# Mutating a minibinder against a beta-lactamase

The target is a beta-lactamase from Hydrogenimonas.

Target sequence: MEEKQYTLDEAIELYENEKYEESLKALKQHKKNAEAQYYLGMIYYEGFGVEKDIETAKYWFKRASRQGSLDGEYMLLCCEGNTTSCCKA

Starting binder: PSPFEFMAKQMHYLKKNYKPSDEEREESYAFGRANLEWVFEQLGKLSDEEIMAELRRRFDAFLAELERRRAQ

Here is the predicted structure of the unmutated complex.
């Protein structure tokens, strides 16, 4: 049983082509990369190929944000909602 | 969607469709940071729809400027 190795670019391309289960496998090979962490967050945020899990999504977005990912910061703020305009929705 | 999700979609669109150079990417990050600061100033004052309309206008202008510079 051999596990295919994916580059980061291949993992993102799988996401863009809506091959989410394979993209998830590929992204997990790049867990320390901020861009991969953003896409991992999006997979759990939307429930793409997995059950939607906002807490797991926030975990990945937070990690991406800590590495300077602007997209990660936006999505973390979107998920954190007690007293912002996001919360009103 | 929320304004934060809207901003994330704008950055994704830019990365996917323009493939910015390192300089263009740094400019887009500065643009995104300025928008985030502005959004925080508007919370409790403007509706989400009003915020996203202005964010759309700013993004269209940013792309137009990017395209103009690339054509020179």
């Amino acid at each position: 049983m051999e596990e295919k190795q994916y580059t980061l670019d291949e993992a993102i391309e799988l996401y863009e082509n809506e091959k989410y289960e394979e993209s998830l496998k590929a992204l997990k090979q790049h867990k320390k990369n901020a861009e991969a962490q953003y896409y991992l967050g999006m997979i759990y945020y939307e429930g793409f190929g997995v059950e939607k899990d906002i807490e797991t999504a926030k975990y990945w977005f937070k990690r991406a944000s800590r590495q300077g990912s602007l997209d990660g910061e936006y999505m973390l703020l979107c998920c954190e909602g007690n007293t912002t305009s996001c919360c009103k929705a | 969607p929320s304004p934060f999700e809207f901003m994330a979609k704008q950055m994704h669109y830019l990365k996917k469709n323009y493939k910015p150079s390192d300089e263009e990417r740094e400019e887009s990050y500065a643009f995104g940071r300025a928008n985030l600061e502005w959004v925080f100033e508007q919370l409790g004052k403007l509706s989400d729809e009003e915020i996203m309309a202005e964010l759309r206008r700013r993004f269209d202008a940013f792309l137009a400027e990017l395209e103009r510079r690339r054509a020179q």

All structures and binding effects described here are computed, and none has been measured.

## Helix 1 and the edges of the interface

The first variant, p.Phe4Met, comes out far behind the starting design in the prediction. Binder Phe4, in helix 1, rests against the target's Leu77, Cys78 and Cys86, while the methionine version cannot be placed reliably on the target. Both side chains are hydrophobic, so the patch may need the breadth and rigidity of a ring. The starting design remains the baseline.

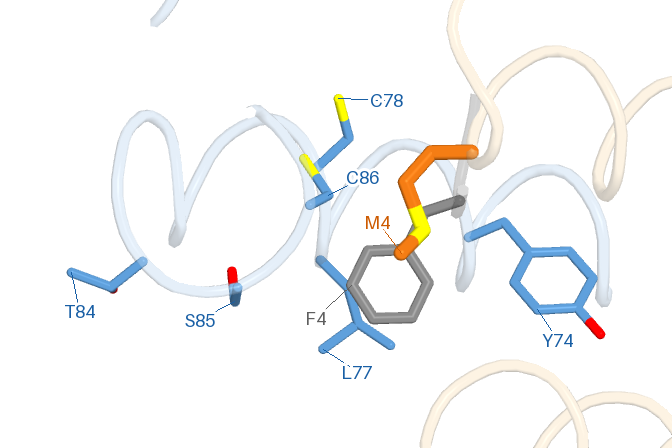
The p.Phe4Met site, with the old side chain in gray, the new one in orange and target residues, including Leu77, Cys78 and Cys86, in blue. The close-ups each come from a single predicted structure, whose polar contacts are dashed; the discussion ignores those that don't recur across predictions.

In helix 2, p.Tyr29Lys underperforms in silico. Binder Tyr29 only grazes target Leu70, yet with lysine the binding mode becomes uncertain. So light a contact does little to explain the loss, and tyrosine stays.

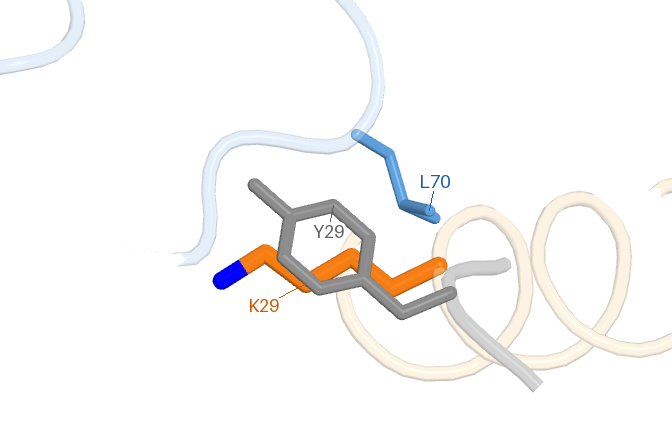
Mutation p.Tyr29Lys beside target Leu70.

The loop mutation p.Leu43Met is expected to help, and it joins the baseline. Binder Leu43 has no lasting contact with the target, whereas methionine brushes target Asn82. Its longer, more flexible chain may reach this edge more easily, though that is thin evidence for a mechanism.

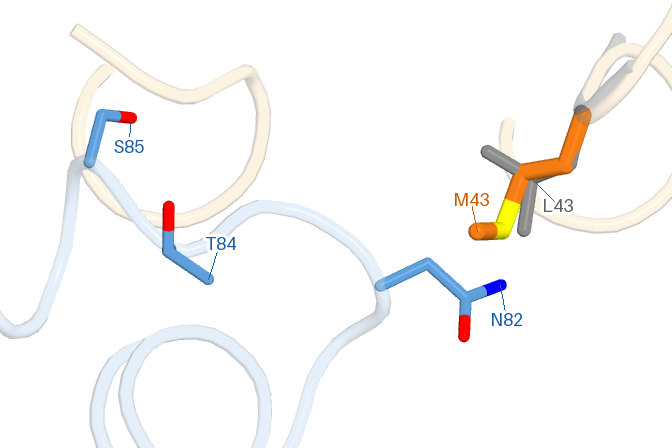
Mutation p.Leu43Met near target Asn82, Thr84 and Ser85.

At the binder's N terminus, p.Pro1Ser/p.Ser2Pro/p.Phe4Leu underperforms badly in silico and is dropped. In the baseline, Pro1 and Ser2 skim target Ser85 and Cys78, respectively, while Phe4 nestles against target Tyr74, Leu77 and Cys78. The variant has no dependable placement. Losing the ring is a plausible cause, but the three mutations cannot be separated.

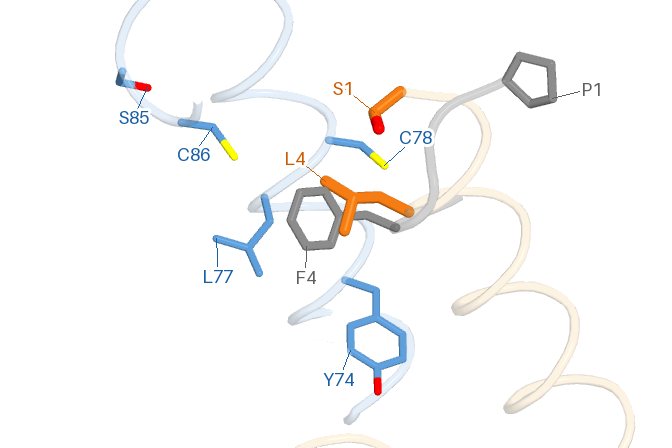
Mutations p.Phe4Leu and p.Pro1Ser with target Tyr74, Leu77, Cys78 and Ser85.

With p.Glu5Tyr, the design comes out ahead in the prediction and becomes the baseline. Binder Glu5, in helix 1, lies against target Met75 but holds its negative charge near target Glu46. Tyrosine keeps the Met75 contact, leans on target Tyr45 and hydrogen-bonds to Glu46. The gain likely comes from trading repulsion for a ring and hydroxyl suited to this partly oily, partly acidic surface.

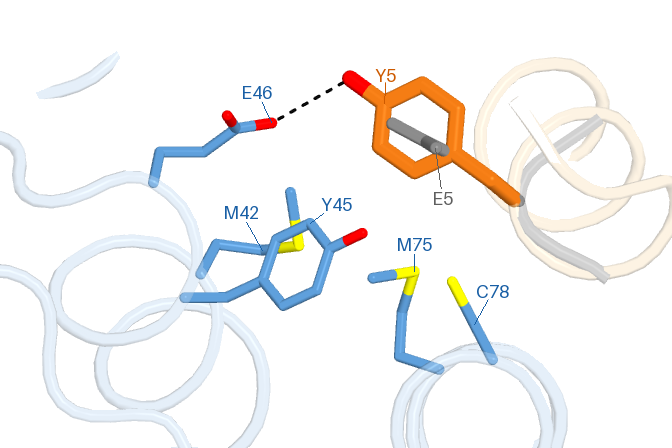
Mutation p.Glu5Tyr among target Tyr45, Glu46 and Met75.

Three helix 1 mutations together, p.Phe4Met/p.Lys9Ile/p.Lys16Gly, are expected to hurt greatly and are not kept. Binder Phe4 normally covers target Tyr74, Leu77 and Cys78, binder Lys16 forms a salt bridge with target Glu16, and binder Lys9 has no regular partner. No clear binding mode survives. Methionine at position 4 already fares poorly alone, and glycine may add to the cost by removing a charge and loosening the helix.

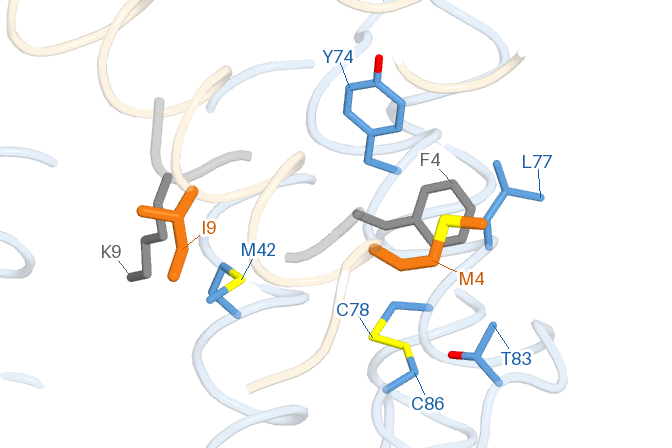
Mutations p.Phe4Met and p.Lys9Ile with target Met42, Tyr74, Leu77 and Cys78.

## Around the target's Leu70, Tyr74 and Leu77

The variant p.Met7Leu comes out far behind in the prediction, leaving the baseline unchanged. Either side chain at this helix 1 position contacts target Tyr74, but elsewhere binder Arg33 loses its contact with target Leu70. Branched leucine may alter how the helices settle, although the local contacts do not explain so large a drop.

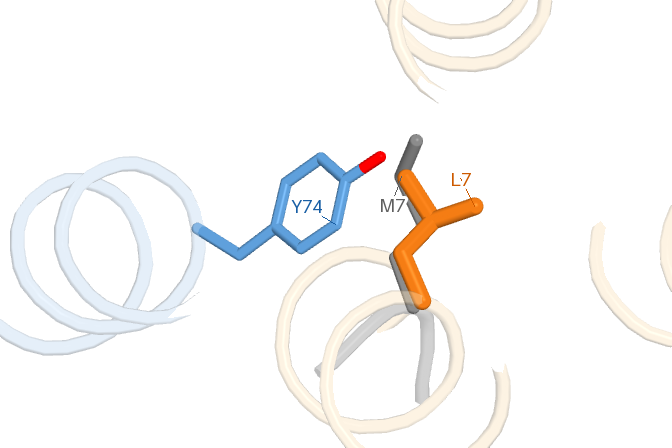
Mutation p.Met7Leu against target Tyr74.

The combination p.Met7Leu/p.Met11Arg/p.Ser28Ala outperforms the baseline in silico, and all three mutations are carried forward. Where binder Met11 touches only target Tyr74, arginine stretches along target Leu70, Asp71 and Tyr74 and forms a salt bridge with Asp71. Binder Leu7 still meets Tyr74, and position 28 has no consistent target contact before or after. Binder Tyr29 gains a hydrogen bond to the backbone of target Gly68, while binder Arg33 again leaves Leu70.

Since p.Met7Leu alone is unfavorable, the other two mutations appear to make the difference. Arginine's hydrocarbon stem and charged tip suit the site, but no variant separates its effect from that of Ala28, which could stabilize helix 2.

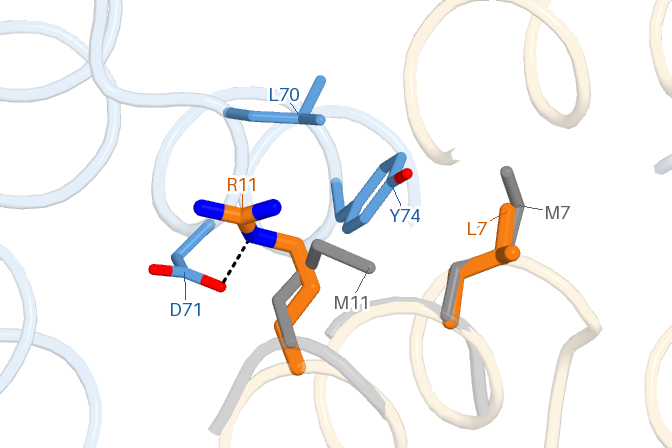
Mutations p.Met11Arg and p.Met7Leu with target Leu70, Asp71 and Tyr74.

Next, p.Phe4Glu/p.Met43Val/p.Ile51Phe underperforms by a wide margin in silico and is discarded. Binder Phe4 sits on target Tyr74, Leu77 and Cys78, Met43 just reaches target Ser85 and Cys86, and Ile51 in helix 3 makes no sustained contact. The variant finds no convincing position. A charge on that hydrophobic patch is probably costly, though the other mutations may contribute.

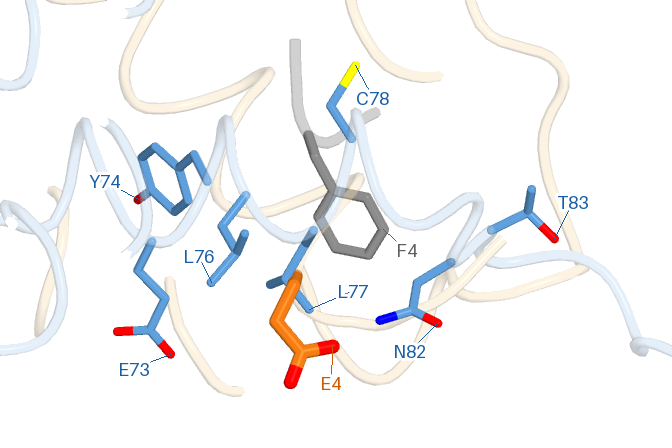
Mutation p.Phe4Glu, overlaid on the earlier design's pose, near target Tyr74, Leu77 and Cys78.

The prediction puts p.Arg11Lys/p.Phe40Tyr/p.Ser47Ala far behind, so the baseline holds. Binder Arg11 pairs with target Asp71, Phe40 presses on target Leu77, and loop residue Ser47 has no fixed partner. After the mutations, the complex is poorly defined. Lysine lacks arginine's broad, flat head and tyrosine adds a hydroxyl at a nonpolar contact, so either could matter, but none of the three is isolated.

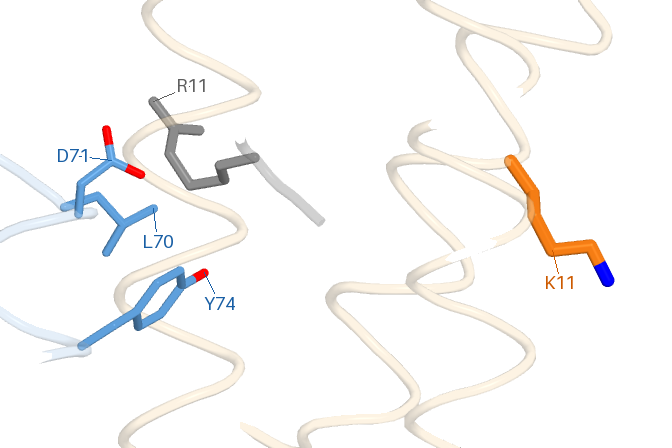
Mutation p.Arg11Lys, superposed on the earlier design's pose, with target Leu70, Asp71 and Tyr74.

## Polar contacts at the target's Glu16 and Gly68

Back in helix 1, p.His12Asn is expected to hurt considerably. Binder His12 hydrogen-bonds to target Glu16, whereas asparagine makes only a glancing contact with target Tyr39. Asparagine can donate hydrogen bonds too, but it may be too short to make this one. Histidine stays.

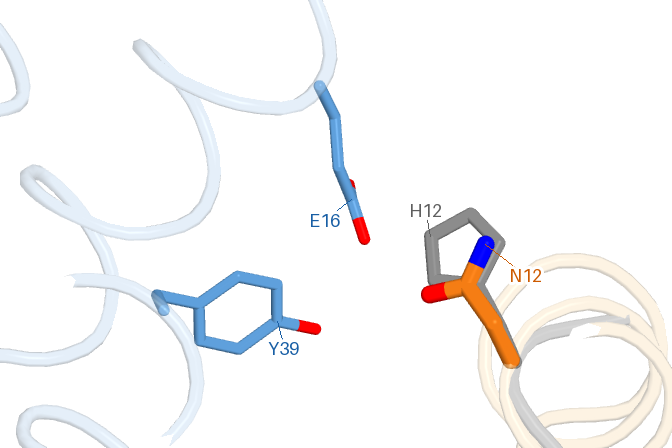
Mutation p.His12Asn near target Glu16 and Tyr39.

The mutation p.Tyr29Glu comes out about level in the prediction and is not adopted. Glutamate keeps tyrosine's contact with target Leu70 but loses the hydrogen bond to the backbone of target Gly68. Binder Arg33 takes over that bond and regains Leu70, while binder Met43 settles against target Cys87. These new contacts may offset the loss.

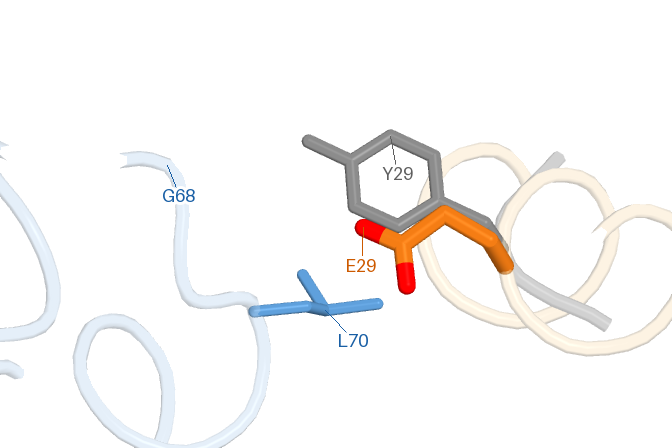
Mutation p.Tyr29Glu beside target Gly68 and Leu70.

## The hydrophobic center and a nearby loop

With p.Phe4Val, the binder underperforms severely in silico. Phenylalanine spans target Tyr74, Leu77 and Cys78, and valine leaves no trustworthy arrangement of the complex. As with methionine, hydrophobicity alone seems insufficient without the ring's size and shape. Phe4 is retained.

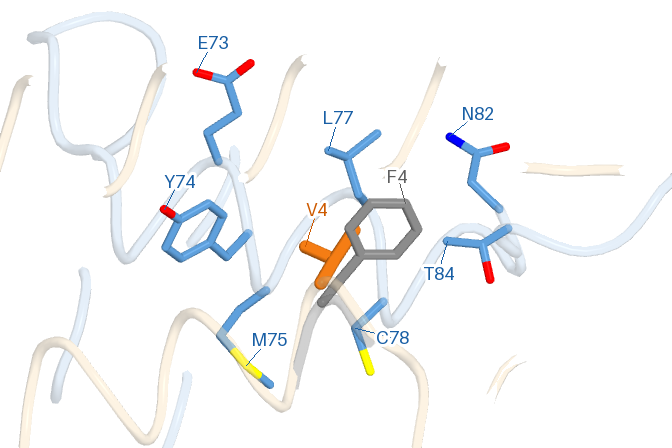
Mutation p.Phe4Val, placed on the earlier design's pose, with target Tyr74, Leu77 and Cys78.

In helix 2, p.Gly32Phe comes out far behind in the prediction and is set aside. The backbone of binder Gly32 hydrogen-bonds to target Tyr74, and with phenylalanine the binder's position is unresolved. Glycine probably permits a close approach that a bulky side chain blocks.

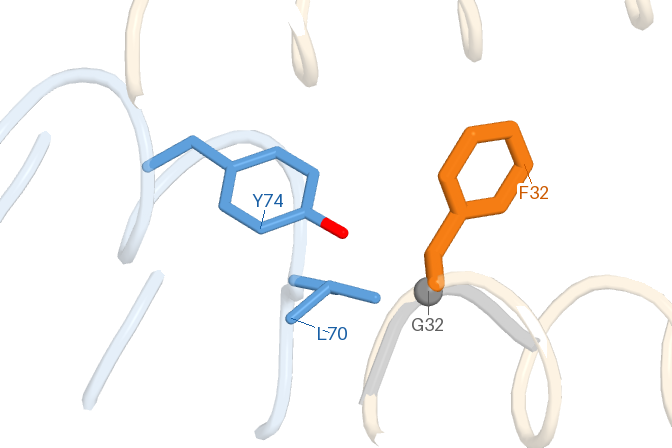
Mutation p.Gly32Phe, overlaid on the earlier design's pose, beside target Leu70 and Tyr74.

The variant p.Arg33Tyr/p.Leu36Trp/p.Gly44Thr is expected to hurt a great deal and is also dropped. Binder Arg33 forms a salt bridge with target Glu73, Leu36 fits against target Glu73, Tyr74 and Leu77, and loop residue Gly44 has no persistent contact. No reliable complex emerges. A lost charge pair and crowding by tryptophan are both plausible causes, and the loop change cannot be excluded.

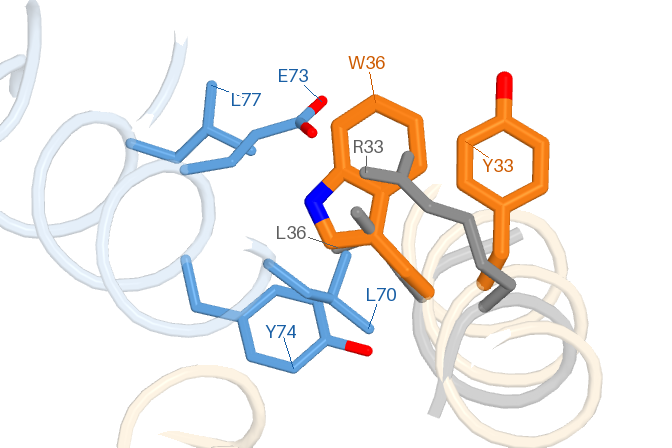
Mutations p.Leu36Trp and p.Arg33Tyr with target Leu70, Glu73, Tyr74 and Leu77.

In the loop before helix 3, p.Ser47Met strongly underperforms in silico. Binder Ser47 has no stable hold on the target, yet methionine leaves the binding mode in doubt, so contacts do not explain the result. Serine often caps the start of a helix and might do so here. It stays in the baseline.

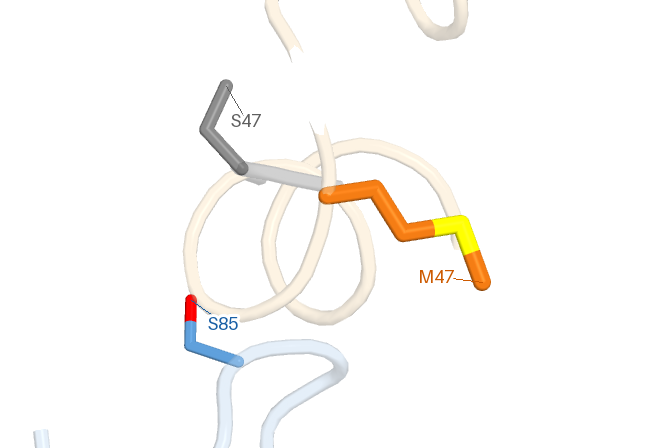
Mutation p.Ser47Met, superposed on the earlier design's pose, near target Ser85.

## The target's Glu46 and Glu16

The reversion p.Tyr5Glu falls far behind in the prediction. Binder Tyr5 lies against target Tyr45 and Met75 and hydrogen-bonds to target Glu46. Glutamate keeps only a faint touch on Tyr45, and the binder shifts position. This again suggests that a neutral ring suits the site better than a negative charge, and tyrosine is kept.

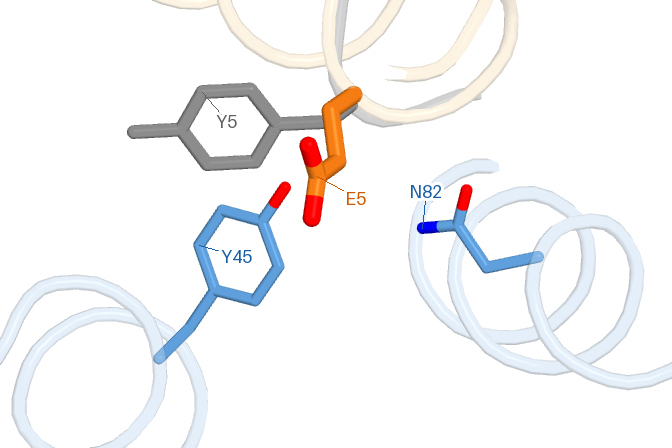
Mutation p.Tyr5Glu near target Tyr45 and Asn82, with the old binder laid onto the new pose.

The mutation p.His12Arg is expected to hurt, and the baseline stands. Binder His12's hydrogen bond to target Glu16 becomes a salt bridge, which on its own would not explain a loss. Taken with asparagine, this suggests that histidine's reach and shape matter more here than added charge.

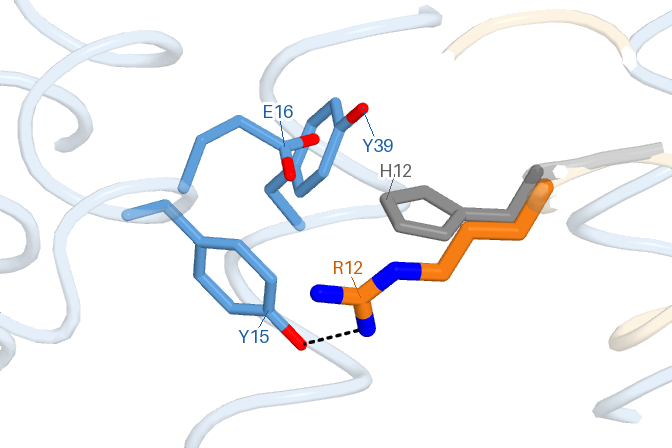
Mutation p.His12Arg with target Tyr15, Glu16 and Tyr39.

## The whole interface

The best design carries p.Glu5Tyr/p.Met7Leu/p.Met11Arg/p.Ser28Ala/p.Leu43Met. It comes out far ahead of the start in the prediction, with a confidently modelled interface.

Final binder: PSPFYFLAKQRHYLKKNYKPSDEEREEAYAFGRANLEWVFEQMGKLSDEEIMAELRRRFDAFLAELERRRAQ

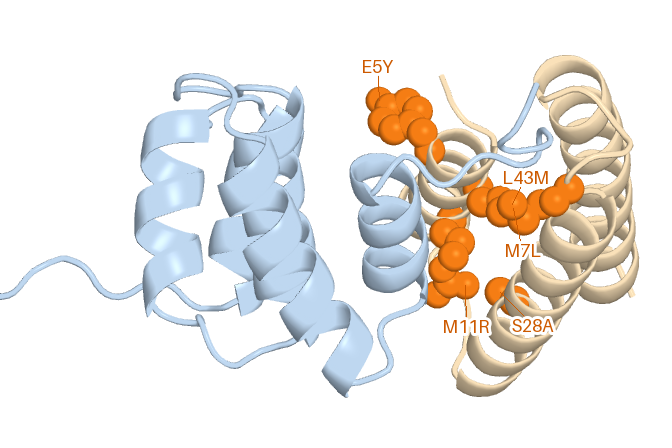
The final complex, with the target in pale blue, the binder in pale orange and side chains that differ from the start as orange spheres.

The predictions favor a binder that covers target Tyr74, Met75, Leu77 and Cys78 with closely fitting nonpolar side chains. That means phenylalanine at binder position 4, accompanied by Leu7, Ala8, Leu36 and Phe40, with Gly32 leaving room for the target's Tyr74. In the binder's loop, methionine is preferred to leucine at position 43.

Around that center, they favor partners for the target's acidic residues: binder Tyr5 for target Glu46, His12 and Lys16 for target Glu16, Arg11 and Lys15 for target Asp71, and Arg33 for target Glu73. Of these, only positions 5 and 12 are tested by single mutations. Binder position 29 accepts tyrosine or glutamate better than lysine.

The predictions argue against aliphatic substitutes for binder Phe4, a negative charge at position 5, asparagine or arginine at 12, bulk at 32 and methionine at 47. Even a mild swap depends on context: leucine at position 7 is favored only in the company of Arg11 and Ala28.